# Stepwise swaps in a nanobody against a histone family DNA-binding protein

Target, a histone family DNA-binding protein from Desulfurobacteriaceae: MTKYELVNELRQRVSRKLGKQVRKELIETTVEELLDLIVFKVFGGEEVKIRGFGKFYLKEASPRRARNPKTGEVVNVPPRKVFAFKPSKDIRFVEVK

Starting nanobody, numbered sequentially along the chain: QVQLQESGGGLVMTGGSLRLSCAVSGRTLKYPIMAWFRQAPGKEREFVSGMLWGAGYPYSADSVKDRFTISRDKTKNTVYLQMNSLKPEDTAVYYCAAGRLKNGILDFSEDKFDYWGQGTQVTVSS

All structures and binding outcomes here are computed predictions, not measurements.

## CDR2 and CDR3 around target F43 and K81

Step 1 alters the binder by Y to T at position 57 and L to D at position 106. Its predicted grip on the target is greatly loosened, and no reliable pose emerges. In the parent, here the starting design, Y57 of CDR2 rests on target G44. L106 of CDR3 lies against target F43 and K81 and forms a backbone hydrogen bond with K81. Aspartate puts a charge beside an aromatic ring, a plausible cost, although the shorter threonine may contribute too.

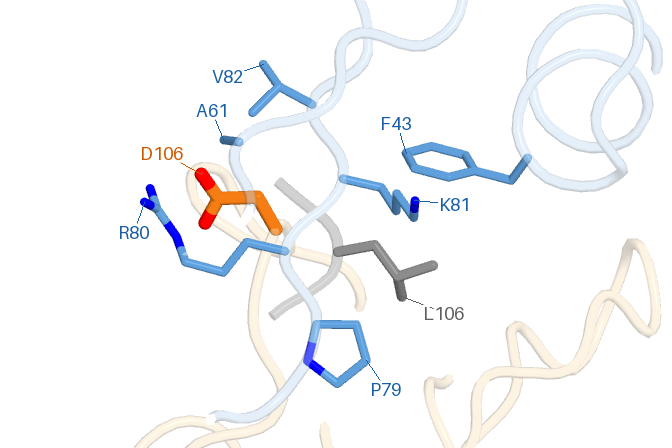
L to D at position 106, overlaid on the parent's pose near target F43, R80 and K81, with the old side chain gray, the new one orange and target residues blue. Here and below, any dashes link polar atoms that lie close in one sampled model; a bond that most other predictions lack is treated as absent in the text.

In step 2, with Y to R at position 57 and S to A at position 109, predicted binding is improved. R57 rests on target G44 just as the tyrosine did, and position 109 in CDR3 still only grazes target P78. Elsewhere, binder D107 gains a salt bridge with target R64, while binder Y59 loses its hydrogen bond to the backbone of target F43. The new bridge may help, but the contacts at the swapped positions do not explain the gain. Both swaps carry forward into a new parent.

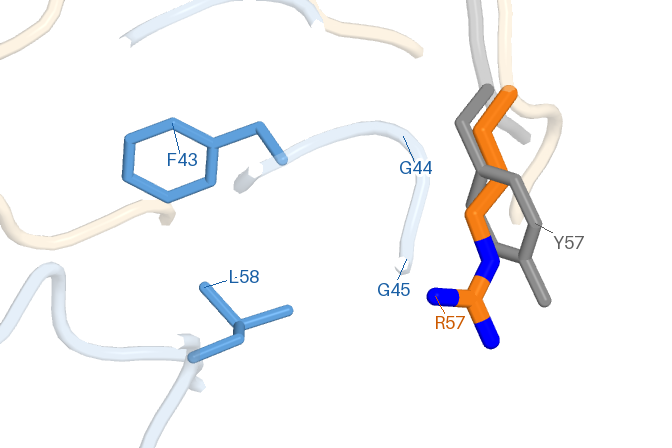
Y to R at position 57, beside target F43, G44 and G45.

With step 3's A to D at position 55 and L to Y at position 106 in place, the target is predicted to be engaged far worse than by the parent. The variant has no dependable pose. The parent's A55, in CDR2, sits against F40 and F43 of the target helix, where an aspartate would probably be costly to bury. Tyrosine keeps position 106 largely nonpolar but may be too bulky for the space by target F43. Both swaps are dropped.

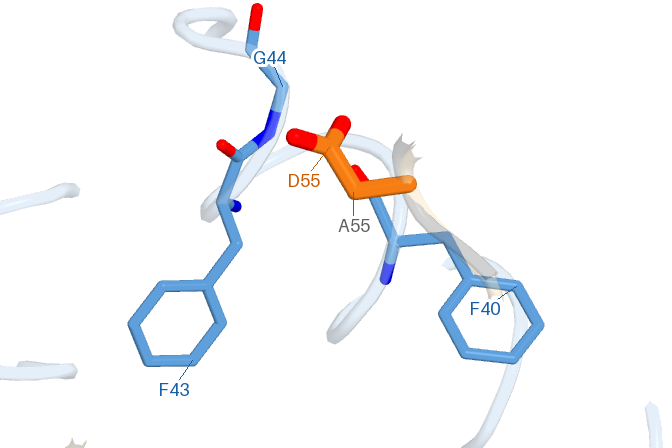
A to D at position 55, overlaid on the parent's pose near target F40, F43 and G44.

## The target helix and the loop arginines

Step 4 pairs Y to T at position 31 with D to S at position 107. The predicted effect is a large drop in engagement, with no settled pose. The parent's Y31, in CDR1, hydrogen bonds to target D36 and lies across D36, V39 and F40. Its D107, in CDR3, pairs with target R64 and leans on R80. Threonine lacks the ring's reach and serine lacks the charge, so either loss could matter.

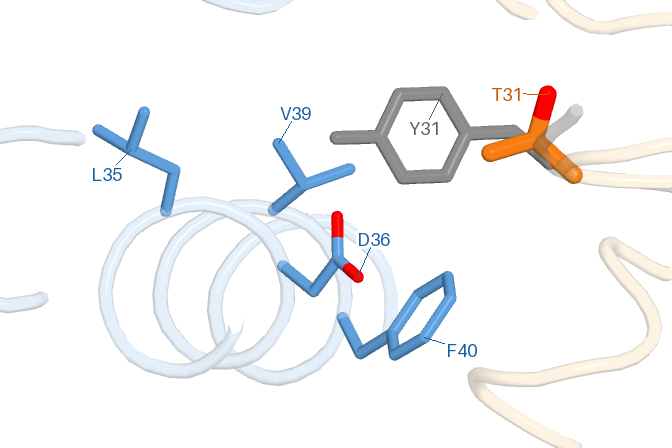
Y to T at position 31, with target L35, D36, V39 and F40.

Step 5, Y to R at position 31 with I to P at position 105, produces far looser predicted binding than the parent. The model cannot place this binder with confidence. Arginine could pair with target D36, but it gives up the aromatic ring. The parent's I105 touches target R80 and V82 and sits between two residues whose backbones bond to the target strand. Proline restricts backbone shape and might distort that pairing.

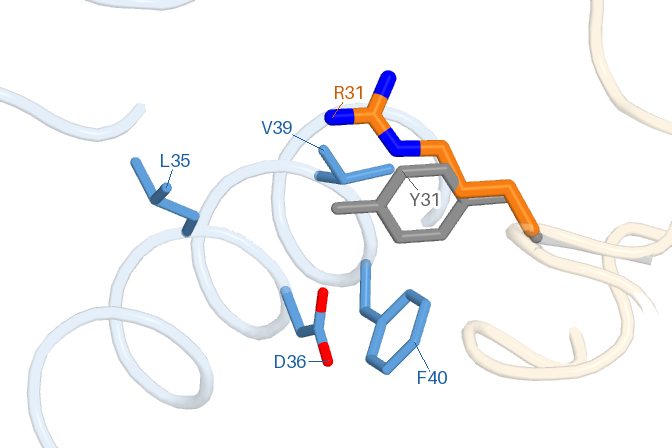
Y to R at position 31, overlaid on the parent's pose near target D36, V39 and F40.

Step 6 looks at G to S at position 54 and D to V at position 107. The predicted call is much reduced binding, without a trustworthy pose. The parent's G54, in CDR2, only brushes target F40, and adding a side chain could crowd the loop or change its turn. Valine at 107 cannot form the salt bridge with target R64. The two effects cannot be separated, and the parent stands.

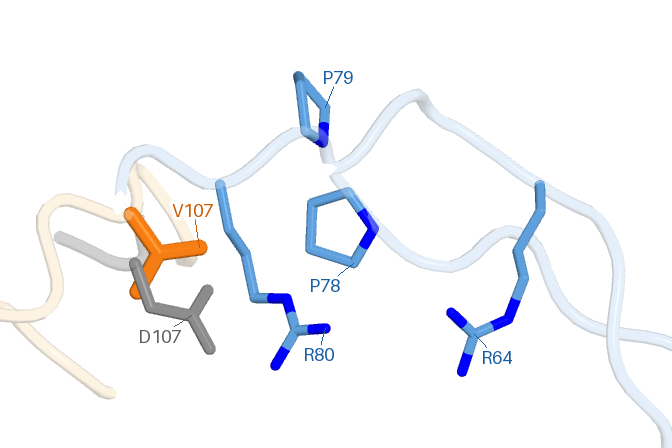
D to V at position 107, with target R64, P78, P79 and R80.

Step 7 changes the binder by Y to T at position 31 and L to W at position 52. Its modelled hold on the target is greatly weakened, and the pose is unresolved. Threonine again removes the ring that spans target D36, V39 and F40. In CDR2, the parent's L52 presses against target F43, as do binder A55, L101 and L106. Tryptophan may be too large for such a crowded spot.

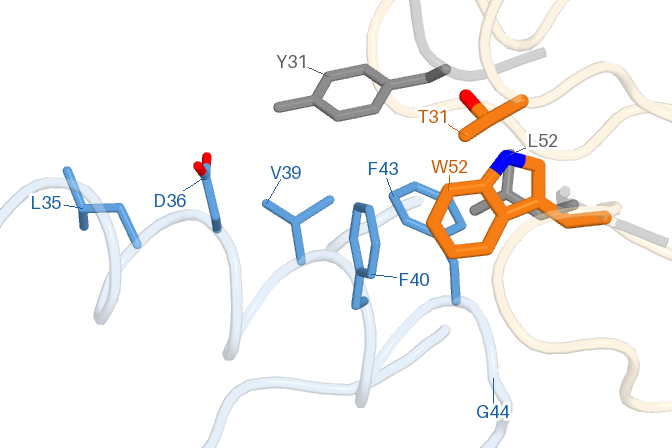
L to W at position 52 and Y to T at position 31, along target D36, V39, F40 and F43.

Under step 8, Y to I at position 31 and G to L at position 54, predicted binding is severely impaired. No convincing pose is found. Isoleucine is hydrophobic enough for target V39 and F40 but cannot hydrogen bond to D36 through its side chain. Leucine adds bulk where the parent's glycine passes close to target F40. Nonpolar surface alone seems insufficient here, and neither swap is kept.

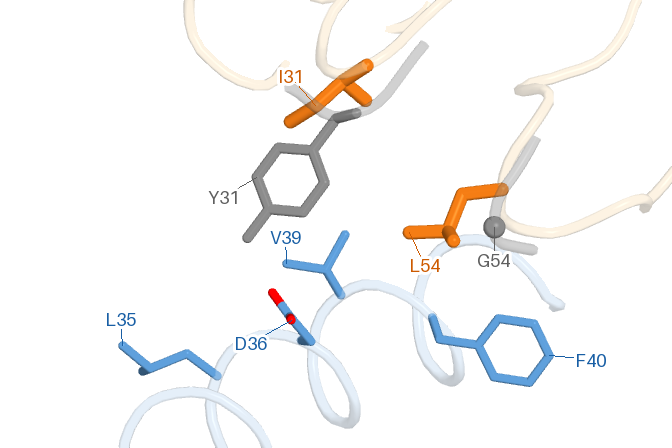
Y to I at position 31 and G to L at position 54, near target D36, V39 and F40.

## The target strand at K81 and F83

With P to M at position 32 and G to L at position 104, step 9 is predicted to engage the target better than the parent. Position 32 in CDR1 makes no consistent target contact before or after. The parent's G104, in CDR3, offers only a backbone hydrogen bond to target F83. Leucine keeps that bond and adds nonpolar contact with target V39 and F83, linking helix and strand. This is the more visible explanation, though M32 could act through loop shape. Both swaps enter the parent.

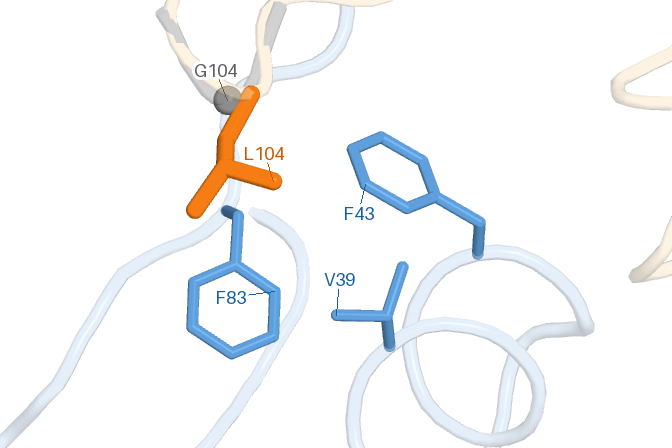
G to L at position 104, with target V39, F43 and F83.

Step 10 brings T to S at position 28 and Y to E at position 59, and computed engagement improves on the parent. Neither residue at position 28 in CDR1 touches the target steadily. In CDR2, Y59 merely rests against target K81, whereas E59 forms a salt bridge with it. Binder K30 also comes to lie on target F40. Charge pairing is a likely benefit, although an indirect role for S28 remains possible. This variant becomes the parent.

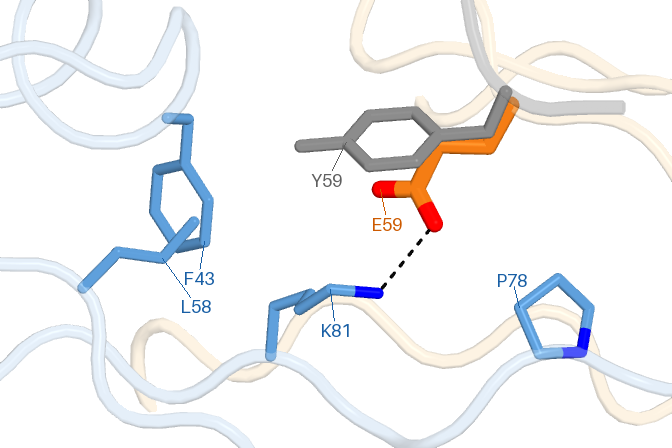
Y to E at position 59, with target F43, L58, P78 and K81.

Step 11, L to N at position 104 with F to W at position 108, gives far looser predicted binding than the parent. N104 keeps the backbone bond to target F83 but loses the side-chain contact with V39 and F83. W108, in CDR3, sits on target P78 as the phenylalanine did. Further off, binder K30 leaves target D36 and F40, binder Y31 no longer lies against D36, and binder R57 approaches the like-charged target K81. The result fits a preference for a nonpolar residue at 104, though the larger ring at 108 may also shift the binder.

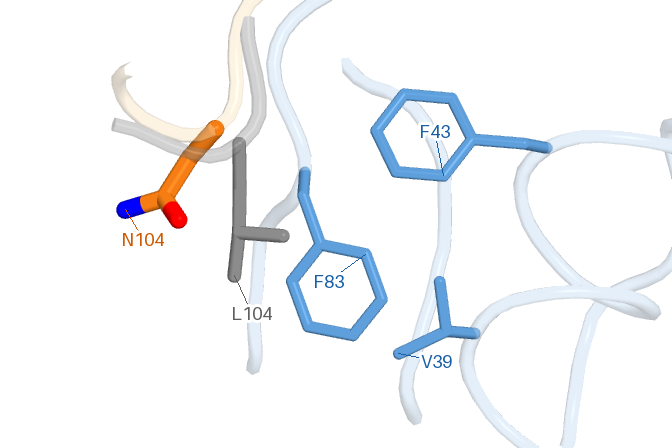
L to N at position 104, with target V39, F43 and F83.

## Target D36 and the surfaces beyond it

Step 12 looks at Y to R at position 31 and L to F at position 104. The prediction is reduced binding. R31 forms a salt bridge with target D36 and still touches F40, but it loses the tyrosine's contact with V39. F104 keeps the leucine's contacts and also reaches target F43. Binder L52 gains target F40, while binder K30 stops resting on D36. The added contacts apparently do not repay what is lost. Since R31 allows a pose here, proline may have contributed to the result in step 5, though the parents differ.

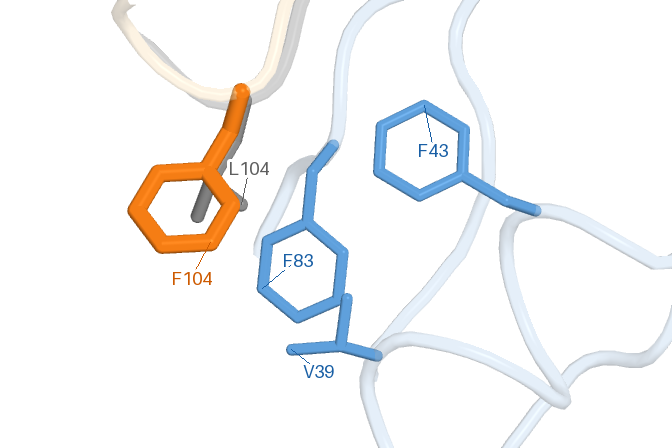
L to F at position 104, with target V39, F43 and F83.

Step 13 alters the binder by Y to H at position 31 and L to M at position 52. Its predicted grip is loosened. H31 retains the hydrogen bond to target D36 and the contact with F40, but the smaller ring no longer covers D36 and V39. M52 reaches target F40 as well as F43. Binder E59 and L104 gain contact with target K81 and F43 respectively, while binder K30 slips off D36 and A55 off F40. The hydrogen bond alone does not seem to replace the tyrosine.

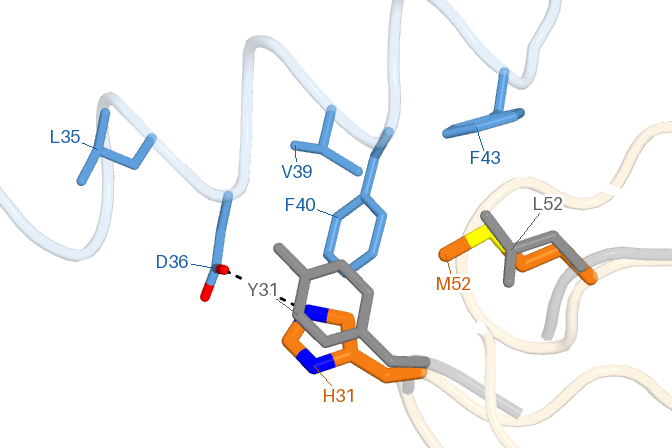
Y to H at position 31 and L to M at position 52, along target D36, V39, F40 and F43.

In step 14, under Y to H at position 31 and D to Y at position 107, modelled binding is impaired. H31 again bonds to target D36 and misses V39, and binder K30 again loses its packing on D36. Y107 trades the salt bridge with target R64 for contact along V77, P79 and R80. Binder L52 gains target F40, and E59 settles against target K81. A pose is thus possible without the R64 bridge, but the cost of losing it cannot be separated from that of H31. The parent stays.

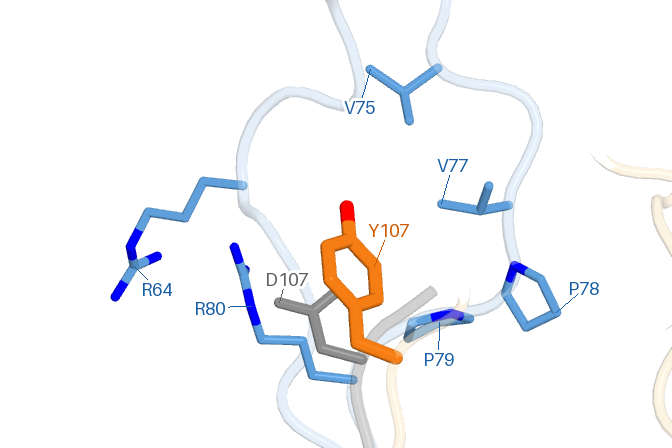
D to Y at position 107, with target R64, V77, P79 and R80.

With E to W at position 59 and L to R at position 106, step 15 is predicted to engage the target far worse than the parent. It yields no credible pose. Tryptophan removes the charge that pairs with target K81. Arginine replaces the leucine lying on target F43 and brings a positive charge close to target R80 and K81, where repulsion is plausible.

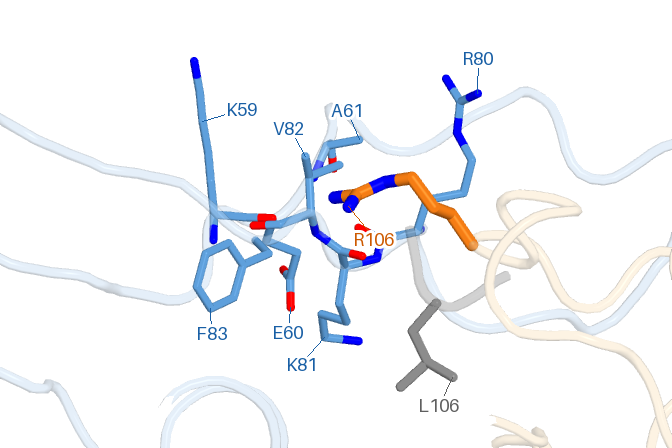
L to R at position 106, overlaid on the parent's pose near target R80, K81, V82 and F83.

Step 16 combines Y to V at position 31 with L to V at position 106, and expected engagement falls far below the parent's. The pose is again uncertain. V31 has no side-chain group to bond with target D36. V106 remains nonpolar, but it is shorter than leucine and branches next to the backbone, so it may not reach target F43. Neither swap is kept.

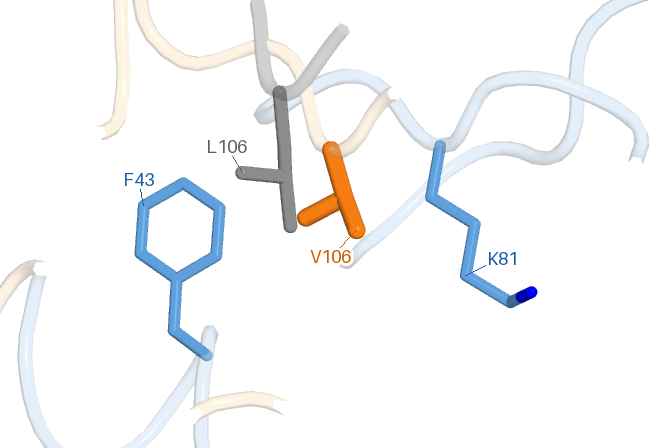
L to V at position 106, with target F43 and K81.

## The whole interface

The best design is the one from step 10: QVQLQESGGGLVMTGGSLRLSCAVSGRSLKYMIMAWFRQAPGKEREFVSGMLWGAGRPESADSVKDRFTISRDKTKNTVYLQMNSLKPEDTAVYYCAAGRLKNLILDFAEDKFDYWGQGTQVTVSS

It differs from the start by S28, M32, R57, E59, L104 and A109. Its predicted binding is far better than the start's, and its modelled interface is confident. In that model, binder K30 also forms a salt bridge with target D36. From the framework, F47 rests on target P78 and S63 hydrogen bonds to target N76, while E44 lies near the like-charged target E73.

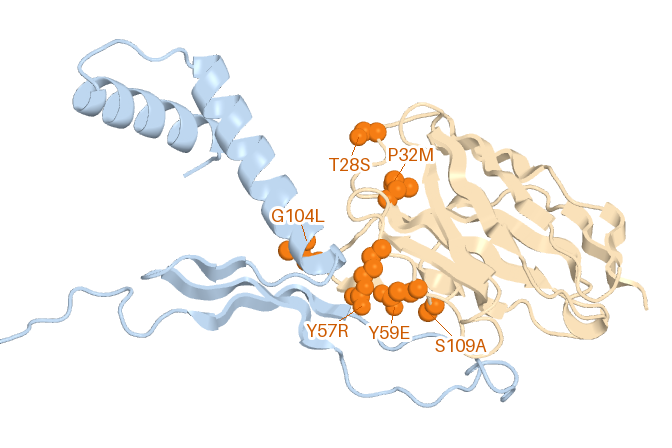
The final complex, with the target pale blue, the binder pale orange and the side chains that differ from the start as orange spheres.

Every swap was tested with a partner, so the preferences of single positions are inferences. On the target helix, the predictions favor tyrosine at binder position 31, which both bonds to D36 and covers V39 and F40. Every variant that replaces it does worse. Around target F43 they favor compact nonpolar residues, namely L52, A55, L101 and L106, with glycine left at 54.

Along the target strand, the predictions favor backbone pairing from binder positions 104 and 106 to F83 and K81. Leucine suits both positions, with isoleucine between them and F108 lying on target P78. Acidic side chains are favored where they meet a basic partner, as binder E59 does with target K81 and binder D107 with target R64.

The predictions argue against charge or extra bulk in the cluster around target F43, a polar residue at binder position 104, proline within the paired stretch, and any of the tested replacements for binder Y31 or L106.